# A nanobody against FKBP2

The target is the peptidyl-prolyl cis-trans isomerase FKBP2: MRLSWFRVLTVLSICLSAVATATGAEGKRKLQIGVKKRVDHCPIKSRKGDVLHMHYTGKLEDGTEFDSSLPQNQPFVFSLGTGQVIKGWDQGLLGMCEGEKRKLVIPSELGYGERGAPPKIPGGATLVFEVELLKIERRTEL

Our starting nanobody, numbered sequentially along its chain: DVQLQASGGGSVQAGGSLRLSCVASQNLFMFYELGWYRQVPGSQRERVALIAFSSTYYAGSVEGRFTISRDNAKNSIYLQMNNLKPEDSAVYYCRARLYDDYWGQGTQVTVSS

Backbone model:
């Protein structure tokens, strides 16, 4: 009946290893995507390779605005999923309808990491974007 | 891979102006930290100017004389250098950084008194 004590110690060692591994793997914050304006008719959803025309406003978590396309009324145009933008945009703008508005809460791992982007974006910053998809341009390969 | 091609260097007398250009092989949007650095032989590269989003940074020695800008349609950044001084003579390098770090080949600026 004393063999159970040895097995208890072995289980605690395995549990400590599993907790450390799980904590390391789950210690990173995740991208949060909120739909601010839905679209009833959505025949086409954005996908990798599409050219998107976007309005955006970017803020730090404290509400400090670091950039916006709205003052100049000049849409931002880029190719989705091709590394032209931060990872949080390439991930958070998939499956989006024309006319949809989203709020993206982008952890630093999907933004600028510990380095930041001086002068306005400090290291470790979480970025908050409000975005509106104006147009999807998709090439026909036939 | 981003490839950067710097140009626009040359020789000019003190008080003169030059405009440096750097063309990228792909889009240099506001998400990239873009910049110009300079190096005199035997010294470390010195940060001259940065641009990210609508924000700019200038080294104190060039503030008010140099202006960094970008043209997204041409995948280019520029450094307008006014009122040049002999101490501005160096090789100027453009840099583009998001997750990886890319450097241009450099362009020589020589300012004679």
């Amino acid at each position: 009946m004393r063999l159970s004590w040895f097995r208890v110690l072995t289980v605690l060692s395995i549990c400590l290893s599993a907790v450390a591994t799980a904590t390391g793997a789950e210690g990173k914050r995740k991208l949060q995507i909120g739909v601010k304006k839905r679209v009833d008719h959505c025949p086409i959803k954005s996908r990798k390779g599409d050219v998107l025309h976007m309005h955006y406003t970017g803020k730090l978590e404290d509400g400090t605005e670091f950039d916006s396309s709205l003052p100049q009324n000049q849409p931002f145009v880029f190719s989705l999923g091709t590394g032209q933008v931060i990872k949080g945009w390439d991930q958070g703008l998939l499956g989006m309808c024309e006319g949809e508005k989203r709020k993206l809460v982008i952890p630093s791992e999907l933004g600028y990491g510990e380095r930041g982007a001086p002068p306005k974006i400090p290291g470790g910053a979480t970025l908050v974007f409000e975005v509106e998809l104006l147009k999807i341009e998709r090439r026909t390969e036939l | 891979d981003v490839q950067l091609q710097a140009s626009g260097g040359g020789s000019v007398q003190a008080g003169g102006s030059l405009r440096l250009s750097c063309v990228a092989s792909q889009n240099l949007f506001m998400f990239y930290e873009l910049g110009w650095y300079r190096q005199v032989p035997g010294s470390q590269r010195e940060r001259v100017a940065l641009i990210a989003f609508s924000s700019t940074y200038y080294a104190g020695s060039v503030e008010g004389r140099f202006t960094i800008s970008r043209d997204n349609a041409k995948n280019s950044i520029y450094l307008q250098m006014n009122n040049l001084k002999p101490e501005d003579s160096a090789v100027y390098y453009c840099r583009a950084r998001l997750y990886d770090d890319y450097w241009g080949q450099g362009t020589q600026v020589t300012v004679s008194s």

Every structure and binding effect here is computed, not measured.

## CDR1 and the aromatic patch

We begin with leucine in place of the binder's Met30, in CDR1, and the prediction is favorable. Methionine rests against the target's Tyr56 and Phe76; leucine keeps both and also reaches Trp89. Its branched, nonpolar tip probably fits these rings better. Elsewhere, binder Tyr32 gains a hydrogen bond to the target's Gly83 backbone, while binder Glu33 loses its salt bridge to target Arg115. This becomes the current lead.

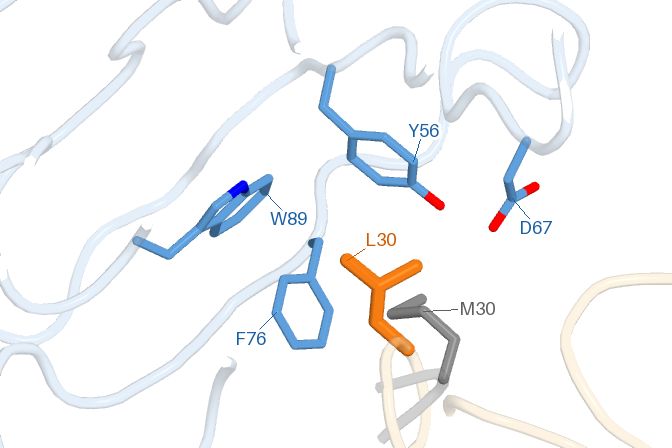
Leucine in place of Met30 near Tyr56, Phe76 and Trp89, with the old side chain gray, the new one orange and target residues blue. Only one of the repeated predictions is pictured each time, with dashes for its possible hydrogen bonds; the discussion ignores those that don't recur across predictions.

## Across the three loops

Next come glutamine in place of Phe53, tyrosine in place of Leu98 and asparagine in place of Tyr99. The predicted hold on FKBP2 is far weaker, with no reliable bound arrangement. In the lead, CDR2's Phe53 lies against the target's Phe66, Asp67, Tyr112 and Ile121, while CDR3's Leu98 and Tyr99 both touch its Ile86. Much nonpolar contact is at stake, but we cannot single out one edit.

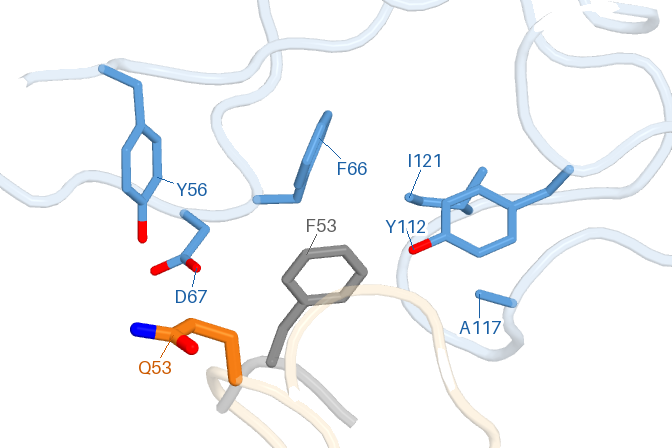
Glutamine in place of Phe53, overlaid on the earlier pose near Phe66, Tyr112 and Ile121.

With histidine in place of Tyr32, alanine in place of Ser55 and serine in place of Tyr57, the binder is expected to bind about as before. Histidine only grazes the target's Gly83 and Gln84, giving up the hydrogen bond. Alanine keeps serine's contacts with target Pro119 and Lys120, and position 57 has no lasting contact either way. We keep the lead.

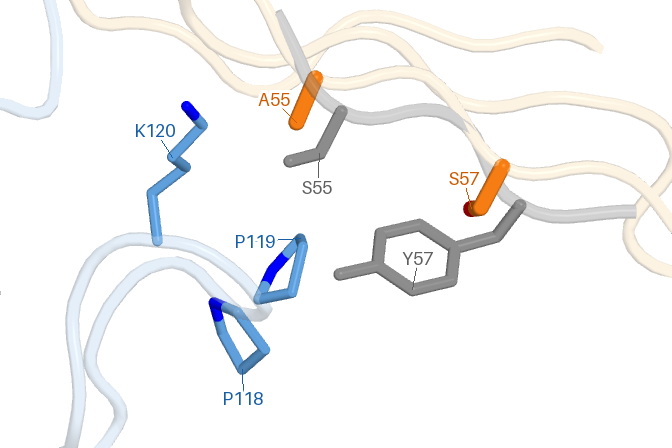
Alanine in place of Ser55 and serine in place of Tyr57, with the target's Pro118, Pro119 and Lys120.

## The CDR3 tyrosine

Tryptophan in place of Tyr99 is computed to be strongly unfavorable. Tyrosine packs against the target's Ile86 and Lys87 and hydrogen-bonds to the backbone of Lys87 and Gly111. Tryptophan touches Gly83 and Lys87 but makes neither bond. CDR1 changes too: Leu30 leaves the target's Trp89, and Asn27 and Tyr32 lose their bonds to the target backbone. The larger ring may disturb how the whole binder sits.

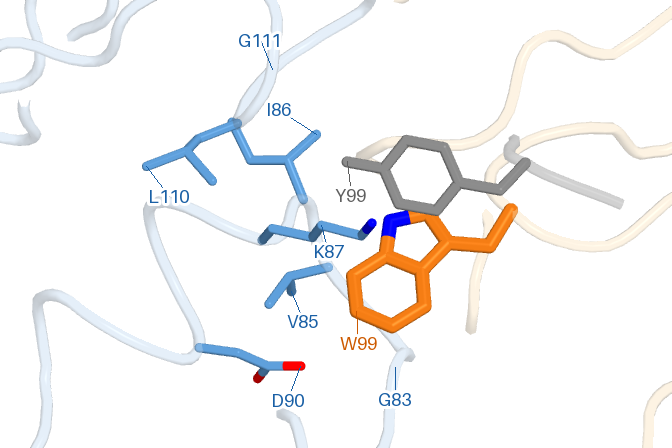
Tryptophan in place of Tyr99, near Gly83, Ile86, Lys87 and Gly111.

With glutamine in place of Tyr99, the modelled grip is weaker. Glutamine can form hydrogen bonds, yet here it only leans on the target's Lys87, and binder Leu30 again loses Trp89. This spot seems to need tyrosine's particular geometry, a rigid ring holding a hydroxyl at the right distance. Tyr99 stays.

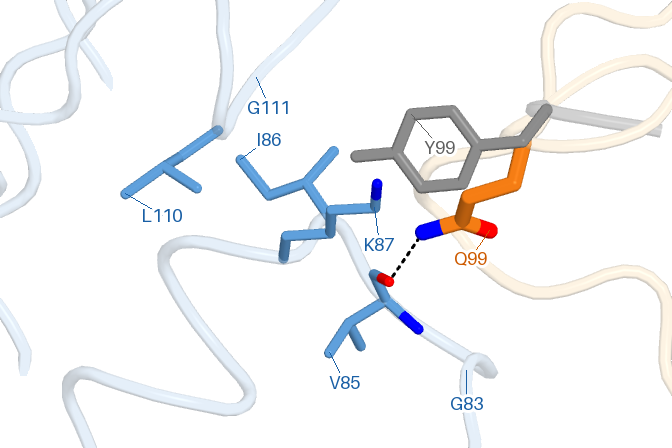
Glutamine in place of Tyr99, near Ile86, Lys87 and Gly111.

## The hydrophobic pocket and the rim

Put isoleucine in place of Phe31, and predicted binding is much looser, with no dependable docking. This CDR1 phenylalanine sits among the target's Val85, Ile86, Trp89, Tyr112 and Phe129, and its backbone hydrogen-bonds to Tyr112. Isoleucine is hydrophobic too, but it is shorter and branched, and presumably cannot fill the space of a flat ring.

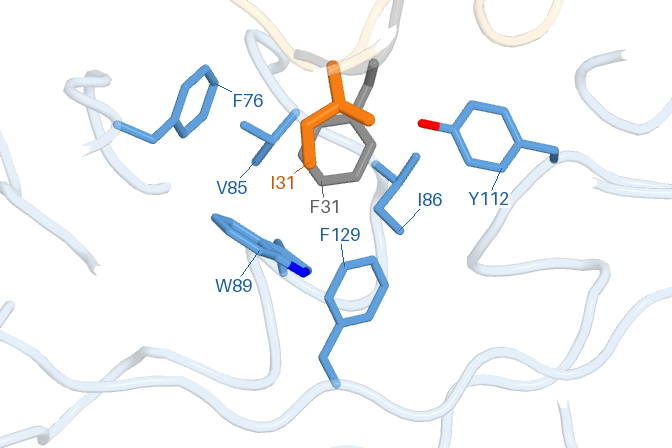
Isoleucine in place of Phe31, among Val85, Ile86, Trp89, Tyr112 and Phe129.

Threonine in place of Ser55 has essentially no predicted effect. It stays against the target's Pro119 and lets go of Lys120. Together with the earlier alanine, that suggests this CDR2 position tolerates various small side chains. The lead is unchanged.

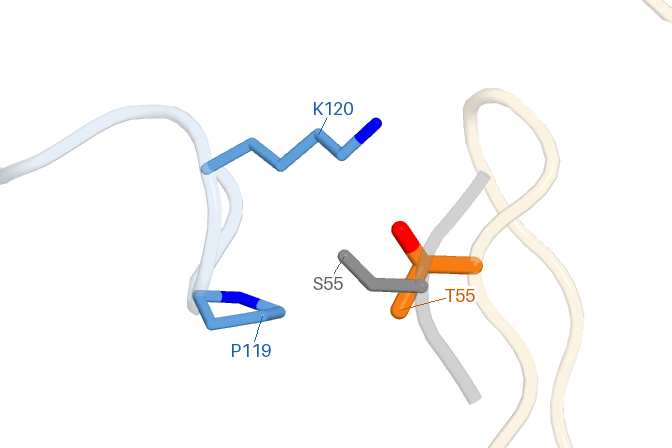
Threonine in place of Ser55, beside Pro119 and Lys120.

Now take phenylalanine in place of Leu30, methionine in place of Phe31 and tyrosine in place of Leu98. The computed hold is far weaker, and no trustworthy complex emerges. All three original residues make nonpolar contacts, with Leu98 against the target's Ile86 and Tyr112. Losing the ring at 31 could be enough, though crowding at 30 or 98 may contribute.

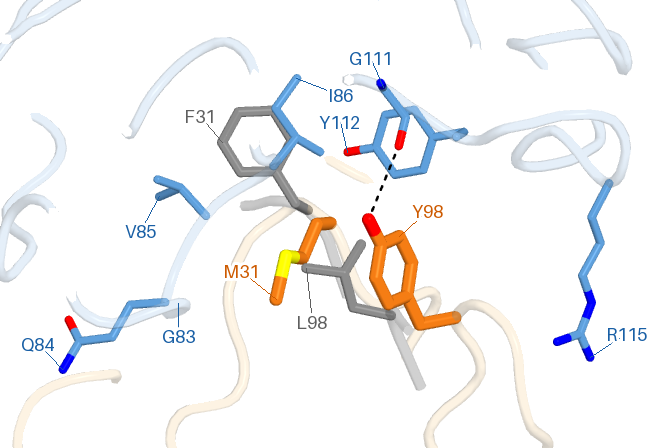
Methionine in place of Phe31 and tyrosine in place of Leu98, near Val85, Ile86, Tyr112 and Arg115.

## Around the aromatic patch

Given isoleucine in place of Leu28, methionine in place of Leu30 and lysine in place of Arg97, the binder is predicted to bind more loosely. Position 28 still makes no stable contact, and lysine keeps a positive charge beside the target's Arg115. Methionine loses target Trp89 while the binder's Glu33 salt bridge returns. That mirrors our first round, making position 30 the likely cause, though three things changed.

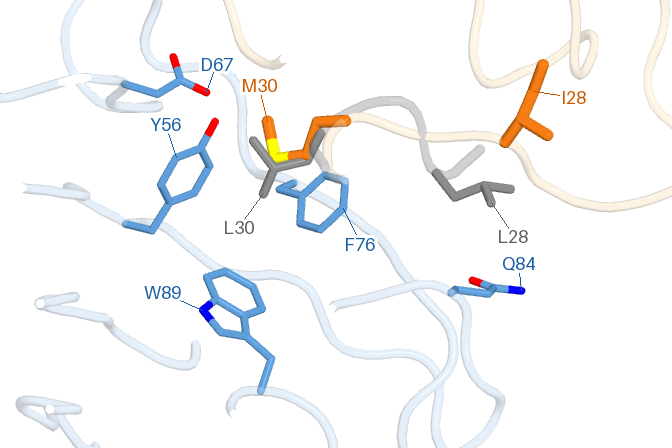
Methionine in place of Leu30 and isoleucine in place of Leu28, near Tyr56, Phe76, Gln84 and Trp89.

Glutamine in place of Leu30 comes out as unfavorable in the prediction. It merely brushes the target's Tyr56, Asp67 and Phe76 and misses Trp89, and binder Asn27 and Tyr32 lose their hydrogen bonds. A polar amide is probably a poor partner for this aromatic surface, so leucine remains.

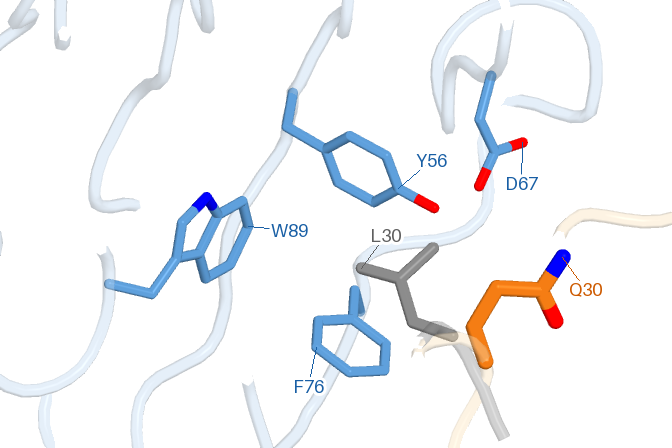
Glutamine in place of Leu30, near Tyr56, Asp67, Phe76 and Trp89.

## From CDR2 to the pocket

With tryptophan in place of Ser54, the expected hold on the target is weaker. This CDR2 serine hydrogen-bonds to the target's Lys120. Tryptophan gives that up for a glancing touch on Asp67, and neighboring binder Ser55 loses Lys120 as well. The extra bulk apparently finds little to lie against.

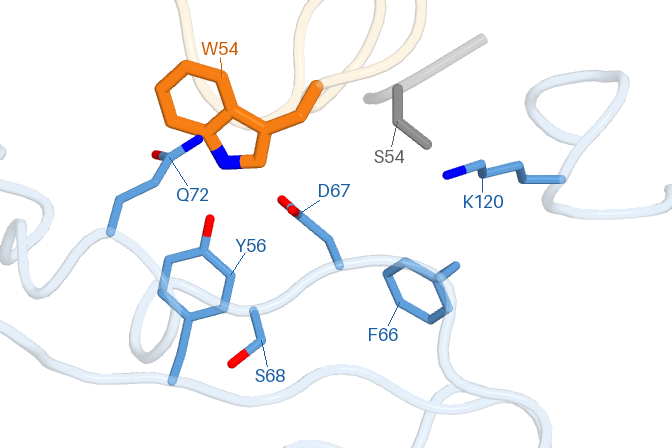
Tryptophan in place of Ser54, near Asp67 and Lys120.

Combine methionine in place of Leu30, lysine in place of Arg97 and glycine in place of Leu98, and modelled binding becomes much looser, without a credible pose. The first two edits appeared together earlier and the binder still docked, so suspicion falls on glycine. It removes the side chain that touches the target's Ile86 and Tyr112, and may make CDR3 too flexible.

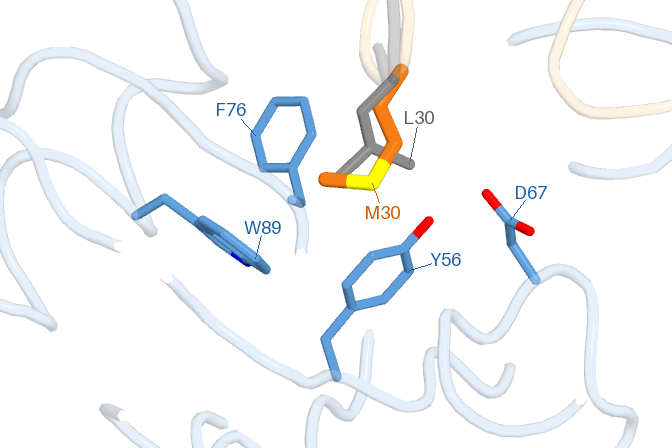
Methionine in place of Leu30, near Tyr56, Phe76 and Trp89.

Tyrosine in place of Phe31 is predicted to be highly unfavorable, leaving no convincing bound structure. The only addition is a hydroxyl. The target pocket around Val85, Ile86, Trp89 and Phe129 likely lacks the room or the bonding partner for it.

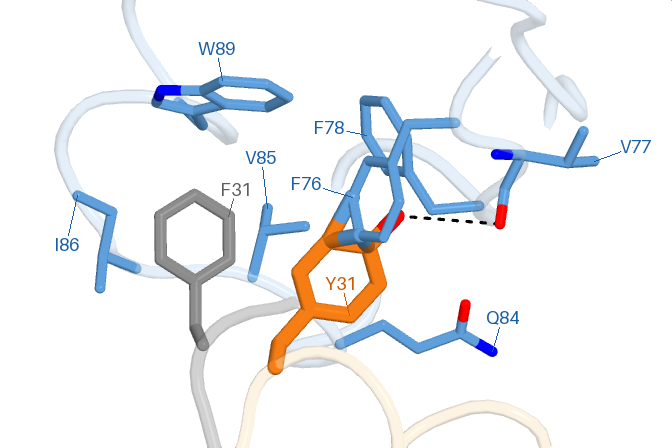
Tyrosine in place of Phe31, near Phe76, Val85, Ile86 and Trp89.

With isoleucine in place of Leu30, tyrosine in place of Phe31 and phenylalanine in place of Ser54, the computed grip is far weaker, and again the placement is uncertain. Tyr31 alone does as much, so we learn little about the other two edits. The lead still differs from the start only by Leu30.

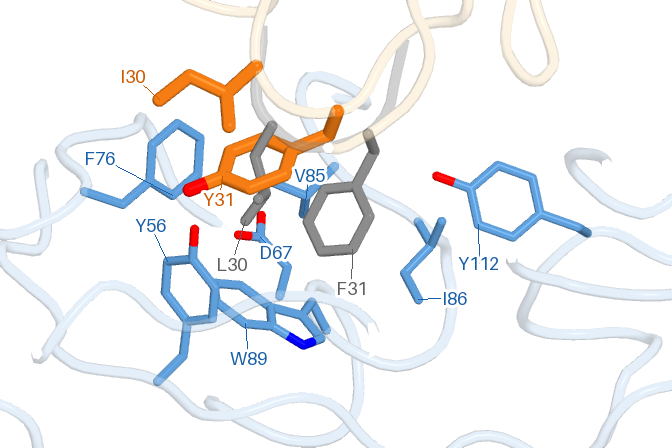
Tyrosine in place of Phe31 and isoleucine in place of Leu30, overlaid on the earlier pose near Tyr56, Phe76, Trp89 and Tyr112.

## The Arg115 loop and the Phe76 strand

With alanine in place of Leu28, asparagine in place of Tyr57 and tryptophan in place of Arg97, the binder is expected to bind more tightly. Leu28 had no consistent contact, but the smaller alanine settles against the target's Phe76, Phe78 and Gln84. Asn57 stays clear of the target. In CDR3, Arg97 held a positive charge next to the target's Arg115; tryptophan removes that charge and packs against both Arg115 and Tyr112. The binder's Glu33 salt bridge also returns.

There are costs on the binder side: Arg95 now lies near target Arg115, Asn27 and Tyr32 lose their hydrogen bonds, and Leu98 leaves target Tyr112. Ala28 and Trp97 are both plausible contributors, but neither is tested alone. All three edits pass into the current lead.

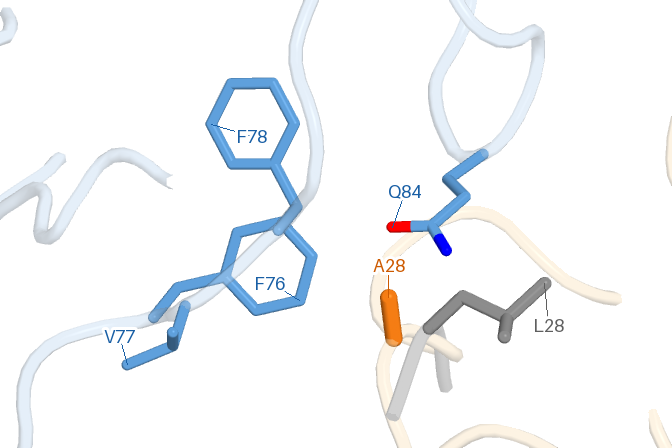
Alanine in place of Leu28, beside Phe76, Phe78 and Gln84.

Serine in place of Leu30 is strongly unfavorable by prediction. Of leucine's target partners Tyr56, Phe76 and Trp89, it keeps only Phe76. Binder Ala28 also loses Phe78, and Phe31 loses its packing against Tyr112. Serine is probably too short and polar to anchor the loop, and we keep leucine.

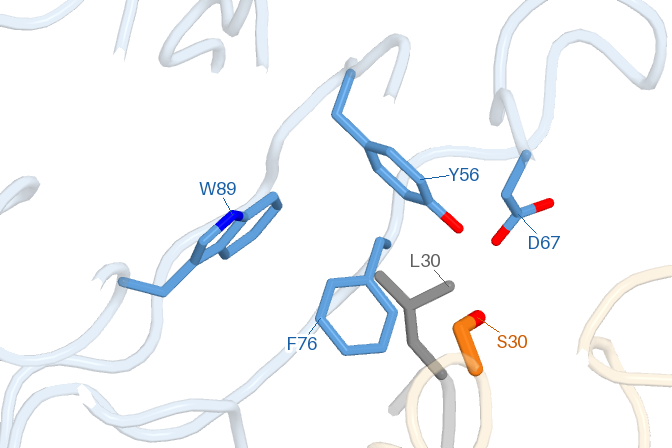
Serine in place of Leu30, near Tyr56, Phe76 and Trp89.

## What FKBP2 asks of a binder

The best design carries Ala28, Leu30, Asn57 and Trp97. It is predicted to bind far better than the start, through a confidently modelled interface.

Its sequence: DVQLQASGGGSVQAGGSLRLSCVASQNAFLFYELGWYRQVPGSQRERVALIAFSSTNYAGSVEGRFTISRDNAKNSIYLQMNNLKPEDSAVYYCRAWLYDDYWGQGTQVTVSS

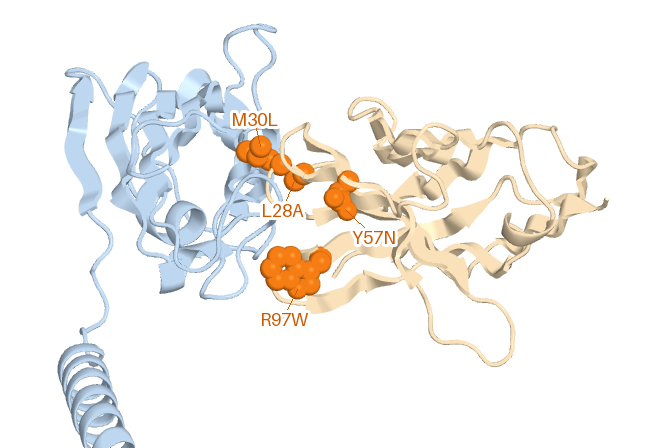
The final complex, with FKBP2 pale blue, the nanobody pale orange and side chains that differ from the start as orange spheres.

The predictions favor closely fitted hydrophobic side chains in CDR1: phenylalanine at 31 for the target pocket around Val85, Ile86 and Trp89, and leucine at 30 against Tyr56, Phe76 and Trp89. In CDR3 they favor tyrosine at 99, bonding to the target backbone at Lys87 and Gly111. With less certainty, since these come from combined edits, they support a small residue at 28, a neutral aromatic at 97 beside the target's Arg115, and keeping Phe53 and Leu98. Binder Glu33 supplies Arg115 with an opposite charge, while positions 55 and 57 appear forgiving.

The predictions argue against polar residues at 30, tryptophan in place of the hydrogen-bonding Ser54, and every replacement tried at 31 or 99, even another aromatic ring.